How does a small helical protein grip a surface that is partly oily and partly charged? On this target, a carboxymuconolactone decarboxylase family protein from Staphylococcus, the site mixes isoleucine, valine and leucine with aspartate, lysine and exposed backbone. A binder must cover the hydrocarbon without stranding polar groups away from water.

Target sequence: MAIVELSDKGHTPYDRILGHVPKIYENWIALGDVLKKEEFLSAELKEEIRKMLAQNNNCLYCKAKGRPEKKFIDDKSIICIGFVDVFITQKGIMPKSSIELLKENLTEQEMVELFVYITFTNCQHQFGSLMSLQPEDGQ

Starting binder: DFRRREIREEDVEAFAARRGFDISKLPSFKTLAKILRLLRVASRETGRPAEEFARSFFASAEHYLGITLPEGLEFAREFA

Here is the predicted structure of the unmutated complex.
Amino acid sequence: MAIVELSDKGHTPYDRILGHVPKIYENWIALGDVLKKEEFLSAELKEEIRKMLAQNNNCLYCKAKGRPEKKFIDDKSIICIGFVDVFITQKGIMPKSSIELLKENLTEQEMVELFVYITFTNCQHQFGSLMSLQPEDGQ
Amino acid sequence: DFRRREIREEDVEAFAARRGFDISKLPSFKTLAKILRLLRVASRETGRPAEEFARSFFASAEHYLGITLPEGLEFAREFA
Repeated sequence: MAIVELSDKGHTPYDRILGHVPKIYENWIALGDVLKKEEFLSAELKEEIRKMLAQNNNCLYCKAKGRPEKKFIDDKSIICIGFVDVFITQKGIMPKSSIELLKENLTEQEMVELFVYITFTNCQHQFGSLMSLQPEDGQ
Repeated sequence: DFRRREIREEDVEAFAARRGFDISKLPSFKTLAKILRLLRVASRETGRPAEEFARSFFASAEHYLGITLPEGLEFAREFA
């Protein structure tokens, strides 16, 4: 059971918790929607990264959204996945040289998008964890 | 420094041949060399063994890289 009752605003249990504070909900969803779509990084790669990060935190709701499949063969995607594995192993404290090596393989736009995606995704997982969100099975 | 040489694609390929690894599913040695370079950098700057980073990566990459976790750890020990 989540720590709070679900509001009447939103579609998922996660959204309905955010819906208690409608202005926050609206902006949170808007940013999430922008980040899910392909901009400089593919939507497929970002979804894989989301699953990787979800499997390495305490949000049961987030974990239930699937496990990573890592079905990529292109260099850019594999390097990003490797970077995220290092990020997880280091619990978010990245070696400076790892970031420089990443820069050799990504544009600045791709790097900024990757880093925003990683950090906002973790923010979402930490919120779900704090709220004790459960899988969507009706409680 | 000179003792921490560039991880070259051909050196990775030669190692795989010497060890007799079945790499028929590996998409490219270029990609593997890039991953090993990332693991090396992470290991050297944190002081943690490269095998810790390799274990995380290769435990889930076996499916599409065609490299088993034990083989991945051997690559990491040799190059990272």

All structures here are computed, and each change in binding is a model's prediction about the interface, not a measurement. Each variant is built from the best design so far, the template, and compared with it.

## Glu45→Gln

Q: What follows from Glu45→Gln, in the binder's second helix?

A: The replacement is predicted to impair binding, so the template stays. Glu45 hydrogen-bonds to target Ser97 and to the backbone of Lys96 and Ser97. Glutamine is similar in size but neutral, and the model cannot place this variant reliably.

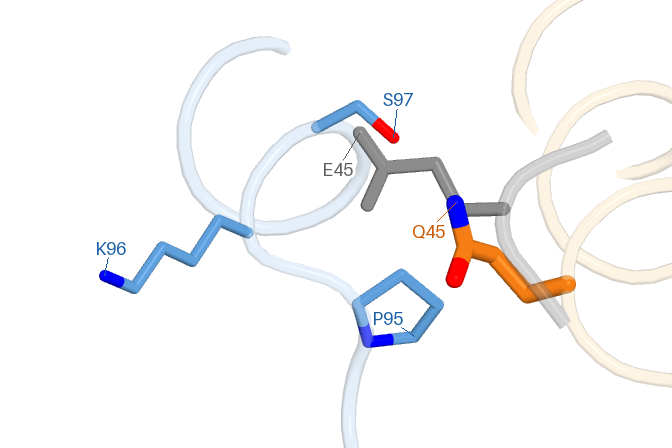
Binder Glu45→Gln, with the old side chain gray, the new one orange, and target Pro95, Lys96 and Ser97 blue. Here and below, any dashes link polar atoms that lie close in one sampled model; only those that persist from model to model count as bonds in the text.

## Glu6→Arg/Leu39→Phe

Q: How does Glu6→Arg/Leu39→Phe fare, changing a loop and the second helix together?

A: It is computed to be favorable and becomes the template. Neither residue at position 6 keeps contact with the target. Leu39 also lacks a steady partner, whereas the larger Phe39 reaches target Val86. That nonpolar contact is a plausible cause, though the paired replacements cannot be credited separately.

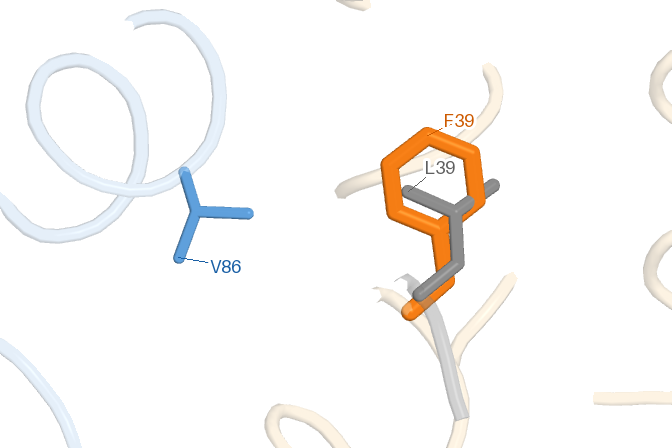
Binder Leu39→Phe beside target Val86.

## Thr31→Leu

Q: What does Thr31→Leu do, early in the second helix?

A: This variant is expected to be a weaker binder and is dropped. Thr31 hydrogen-bonds to target Asp75 and rests against Ile78. Leucine touches both but has no hydroxyl, so in this template it probably gives up a useful bond for too little packing.

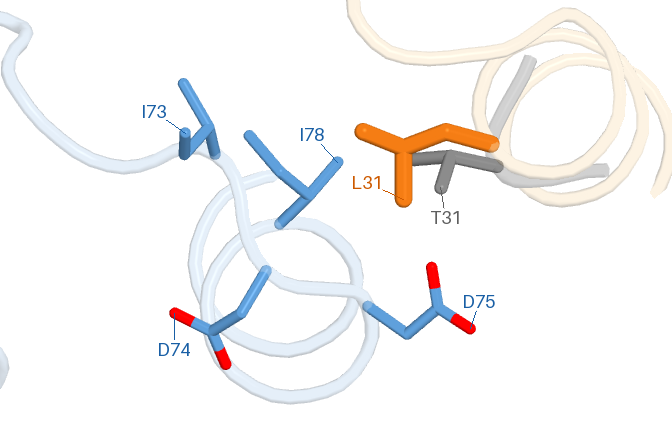
Binder Thr31→Leu with target Ile73, Asp74, Asp75 and Ile78.

## Leu65→Ile

Q: Does Leu65→Ile, a change of branching in a loop, matter?

A: It is computed to be unfavorable, leaving the template in place. Both isomers lie against target Ile78. Elsewhere, binder Ser56 gains a hydrogen bond to target Thr89 while binder Arg48 stops packing there. These contacts offer no clear explanation.

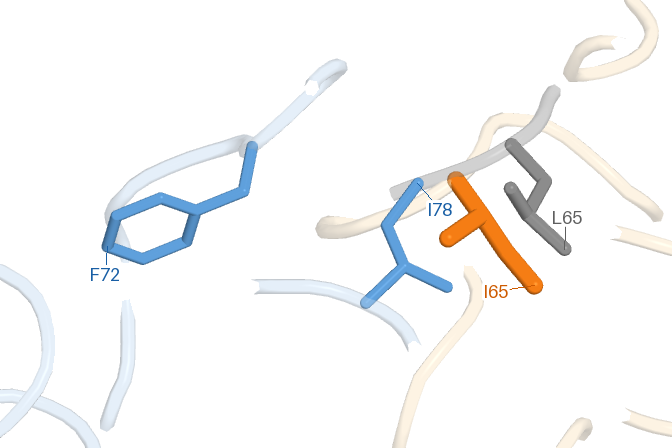
Binder Leu65→Ile near target Phe72 and Ile78.

## Glu45→Gln with Arg6 and Phe39

Q: What does Glu45→Gln do in the current template?

A: It is predicted to impair binding severely and is discarded. Glu45 still bonds to target Ser97 and the nearby backbone, and glutamine again yields no dependable complex. Backbone NH groups at the start of a helix welcome a negative charge, which may be why an amide is a poor substitute.

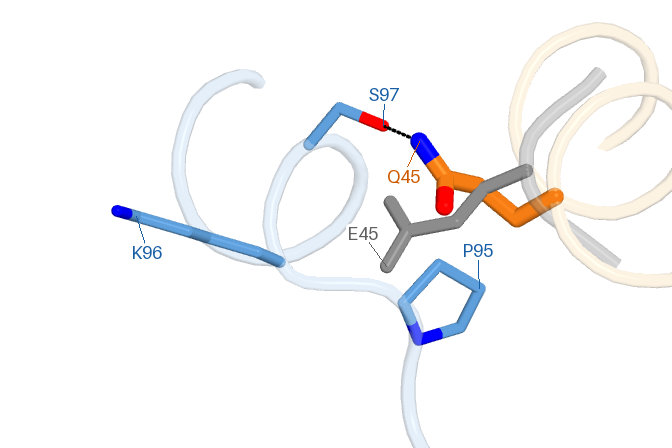
Binder Glu45→Gln at target Pro95, Lys96 and Ser97.

## Pro27→Gln

Q: What about Pro27→Gln, in the loop before the second helix?

A: A much weaker binder is expected, and proline stays. Pro27 leans on target Ile73, but with glutamine the binder's position becomes uncertain. Proline offers both a nonpolar ring and a constrained backbone, and either could matter here.

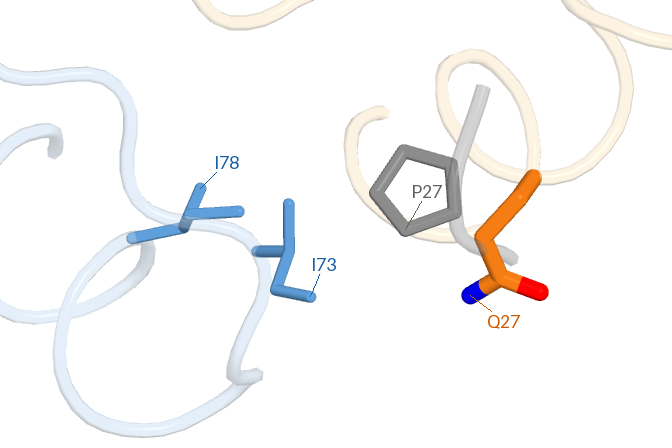
Binder Pro27→Gln near target Ile73 and Ile78, with the variant laid onto the earlier design's pose.

## Lys34→Tyr/Phe57→Gln

Q: What comes of Lys34→Tyr/Phe57→Gln, in the second and third helices?

A: The pair is computed to be unfavorable and is not kept. Lys34 forms a salt bridge with target Asp75, touches Ile79 and hydrogen-bonds to Asn105; tyrosine trades these for contact with Leu101. Phe57 covers target Ile81, Gly82 and Asp85, while glutamine only grazes Asp85. Either loss could be responsible.

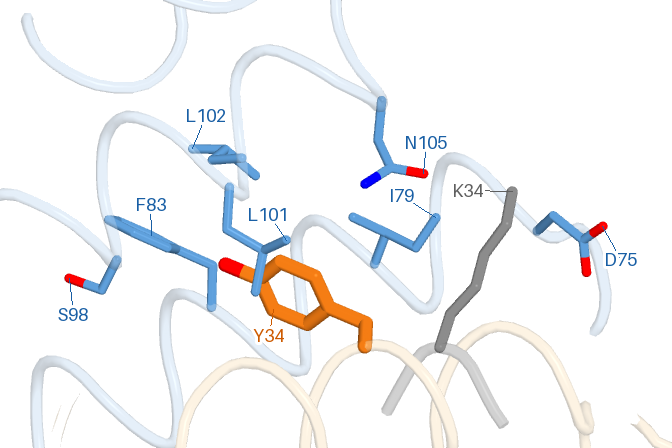
Binder Lys34→Tyr among target Asp75, Ile79, Leu101, Asn105 and their neighbors.

## Val41→Ile

Q: What is the effect of the extra carbon in Val41→Ile?

A: It is predicted to impair binding greatly, so valine remains. Val41 sits against target Ser97, and isoleucine extends to Ser98 and Leu101 as well. However, binder Glu45 stops packing against target Lys96, and binder Thr46 leaves Pro95. The added bulk may nudge the helix out of its fit.

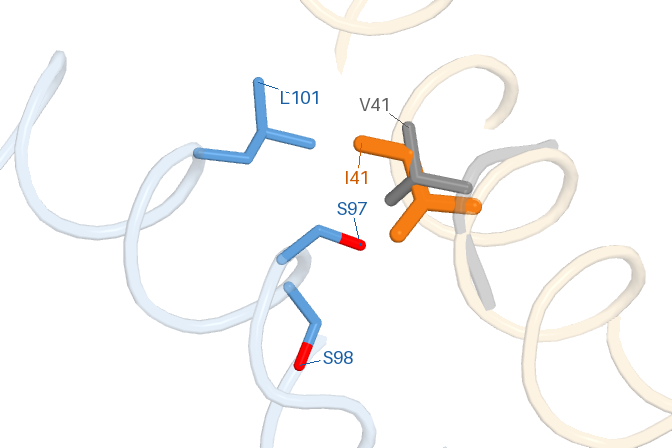
Binder Val41→Ile with target Ser97, Ser98 and Leu101.

## Thr46→Leu

Q: How is Thr46→Leu received, late in the second helix?

A: It is computed to be strongly unfavorable and is set aside. Thr46 nestles against target Gln90 and Pro95. With leucine no trustworthy arrangement emerges, so the idea that this spot needs a compact residue remains an inference.

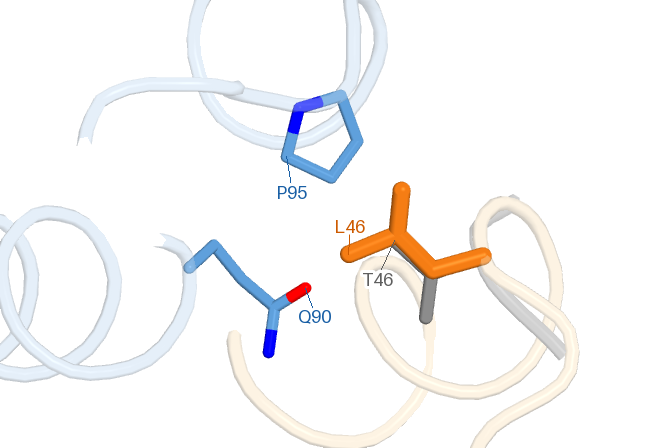
Binder Thr46→Leu beside target Gln90 and Pro95.

## Tyr64→Asn

Q: What happens with Tyr64→Asn, in the loop after the third helix?

A: This variant is expected to be a stronger binder, and it becomes the template. Tyr64 hydrogen-bonds to target Glu48 and touches Ile81. Asparagine instead bonds to the backbone of target Glu69 and rests on Lys71; a short amide seems to suit this loop.

Other contacts shift too. Binder Thr31 switches its hydrogen bond from target Asp75 to the Ile73 backbone, binder Phe57 meets target Lys70, and the Lys34 salt bridge lapses.

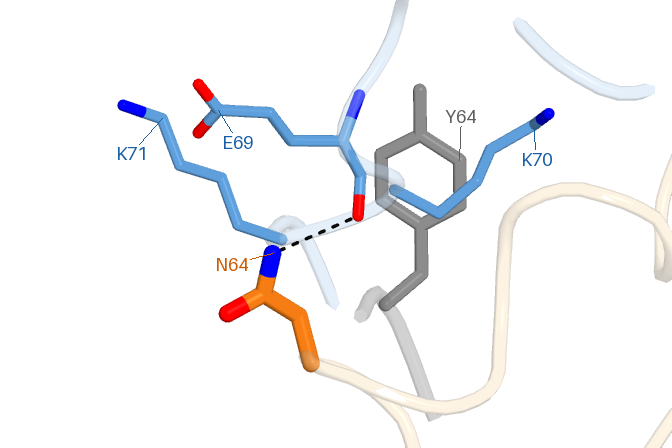
Binder Tyr64→Asn at target Glu69, Lys70 and Lys71, with the old binder laid onto the new pose.

## Phe57→Glu/Leu65→Tyr

Q: Where does Phe57→Glu/Leu65→Tyr lead?

A: Binding is predicted to be badly impaired, and the template stands. Phe57 packs against target Lys70, Ile78, Ile81 and Asp85. Glutamate loses that packing and brings its negative charge close to Asp85, a likely repulsion. Tyr65 also loses leucine's faint contact with the target loop, so the blame may be shared.

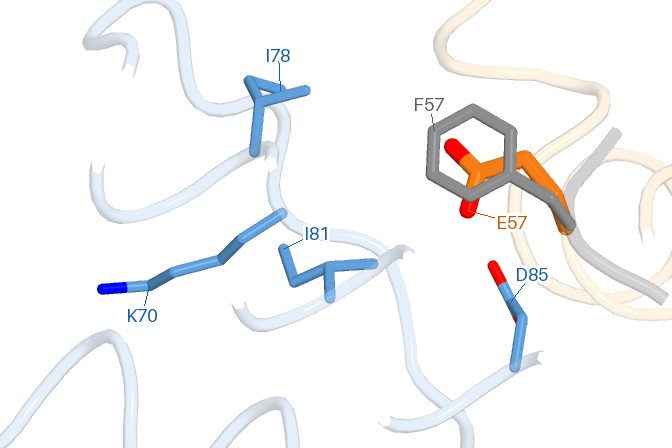
Binder Phe57→Glu with target Lys70, Ile78, Ile81 and Asp85.

## Thr31→Leu with Asn64

Q: What does Thr31→Leu do now that Asn64 is present?

A: It is predicted to improve binding and is carried forward. Leucine gives up the hydrogen bond to the target's Ile73 backbone but spreads across Ile73, Asp74, Asp75 and Ile78. Binder Ile35 also gains contact with Ile78.

The same replacement was computed to be unfavorable earlier. This time there is no threonine bond to Asp75 to lose, and leucine packs more broadly, which may explain the reversal.

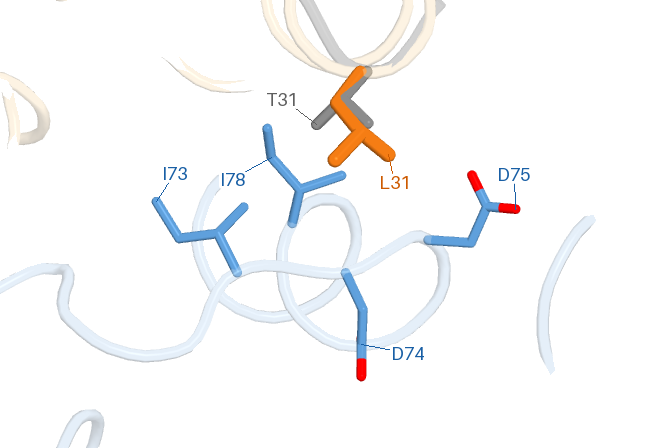
Binder Thr31→Leu against target Ile73, Asp74, Asp75 and Ile78.

## Phe57→Asp

Q: What results from Phe57→Asp on its own?

A: It is computed to be highly unfavorable, and phenylalanine is retained. The ring lies against target Lys70, Ile81 and Asp85, whereas the aspartate variant cannot be positioned with confidence. Together with the glutamine and glutamate variants, this suggests a need for a large nonpolar side chain.

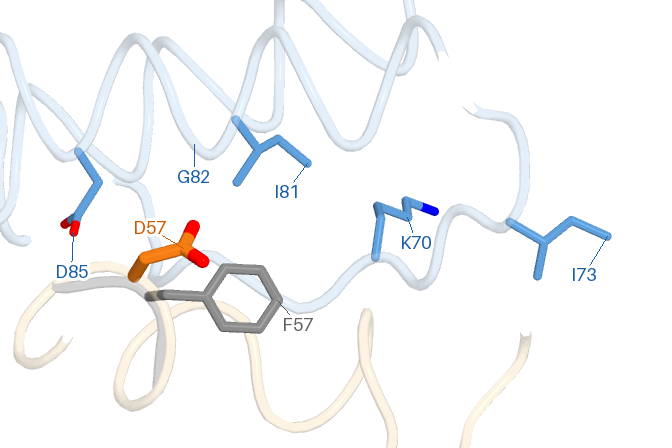
Binder Phe57→Asp near target Lys70, Ile73, Ile81, Gly82 and Asp85.

## Phe39→Arg/Asn64→Asp

Q: How do the new charges of Phe39→Arg/Asn64→Asp play out?

A: The variant is expected to be a far weaker binder and is not adopted. Phe39 covers target Gly82, Asp85 and Val86, but arginine finds no lasting partner. Asp64 merely brushes target Glu69 and Lys70, losing asparagine's backbone bond, perhaps because its carboxylate cannot donate one. Both replacements may contribute.

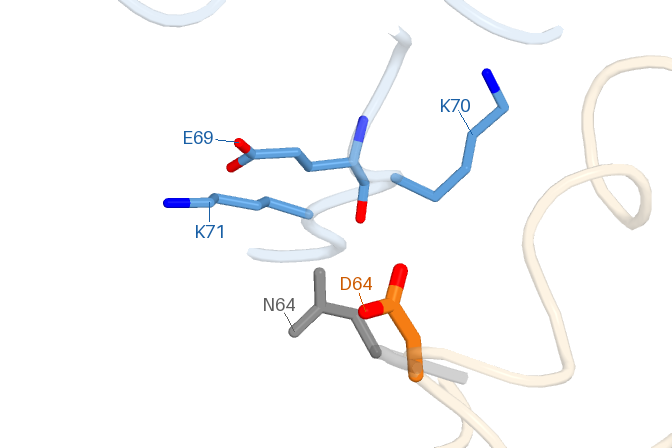
Binder Asn64→Asp beside target Glu69, Lys70 and Lys71.

## Phe39→Tyr/Ser56→Ala

Q: What if one hydroxyl is added and another removed, in Phe39→Tyr/Ser56→Ala?

A: The pair is predicted to impair binding sharply, so the template is unchanged. Tyr39 gains a hydrogen bond to target Asp85 but leaves Gly82 and Val86. Ala56 cannot make serine's bond to Asp85. The new bond apparently fails to offset these losses, whose separate costs are unknown.

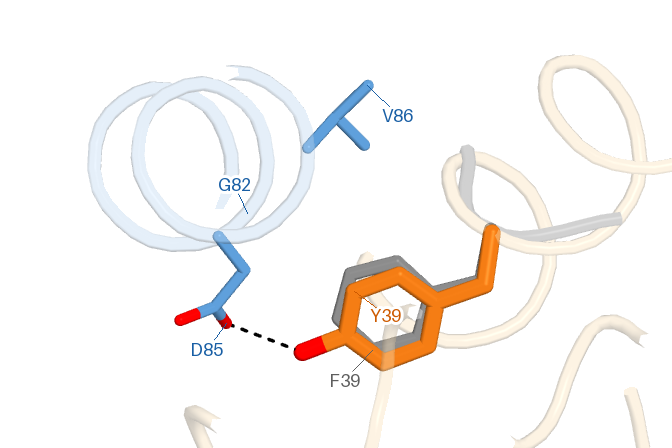
Binder Phe39→Tyr with target Gly82, Asp85 and Val86.

## Leu38→Phe/Ala61→Val

Q: What do the larger side chains of Leu38→Phe/Ala61→Val bring?

A: They are computed to be very unfavorable and are not kept. Leu38 fits among target Ile79, Gly82, Phe83, Val86 and Leu101; phenylalanine reaches Leu102 but loses Val86. Val61 meets target Lys70 more fully than alanine does. Binder Thr46, Arg48 and Asn64 all lose packing, suggesting that one or both replacements shift the binder.

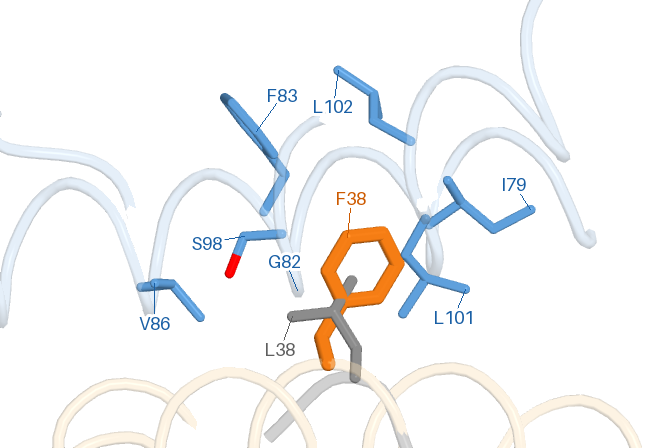
Binder Leu38→Phe among target Ile79, Gly82, Phe83, Val86, Leu101 and Leu102.

## What this target wants

The best design carries Glu6→Arg/Thr31→Leu/Leu39→Phe/Tyr64→Asn. It is expected to be a much stronger binder than the starting design, and its interface is modelled with confidence.

Final binder: DFRRRRIREEDVEAFAARRGFDISKLPSFKLLAKILRLFRVASRETGRPAEEFARSFFASAEHNLGITLPEGLEFAREFA

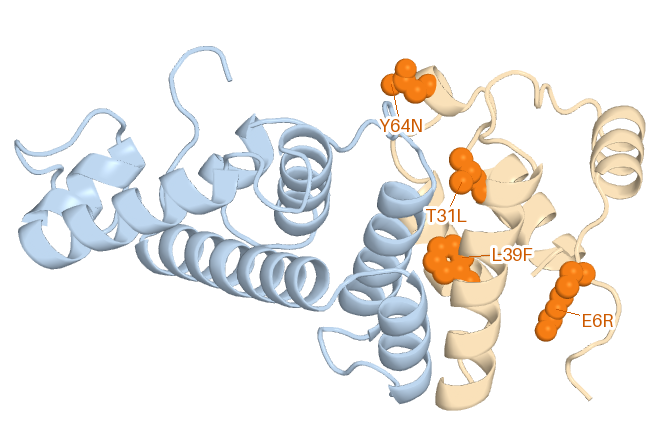
The whole final complex, with the target pale blue, the binder pale orange and the side chains that differ from the start as orange spheres.

The predictions favor a nonpolar core over the target helix from Ile78 to Val86, supplied by binder Ile35, Leu38, Phe39, Phe53 and Phe57. Pro27 and Leu31 extend it, although leucine at 31 is favored only in the template containing Asn64.

Around that core, they favor precisely placed polar groups: binder Glu45 at the target's Lys96 and Ser97 backbone, and Asn64 at the Glu69 backbone. The final model also pairs binder Lys34 with target Asp75 and binder Ser56 with target Asp85, though neither binder residue is varied alone.

The predictions argue against neutralizing Glu45, placing an acid at 57, enlarging Val41 or Thr46, or replacing Pro27 with glutamine and Leu65 with isoleucine. Paired replacements also cast doubt on more bulk at 38 and polar groups at 39. At this site, they favor a close fit over simply adding contacts.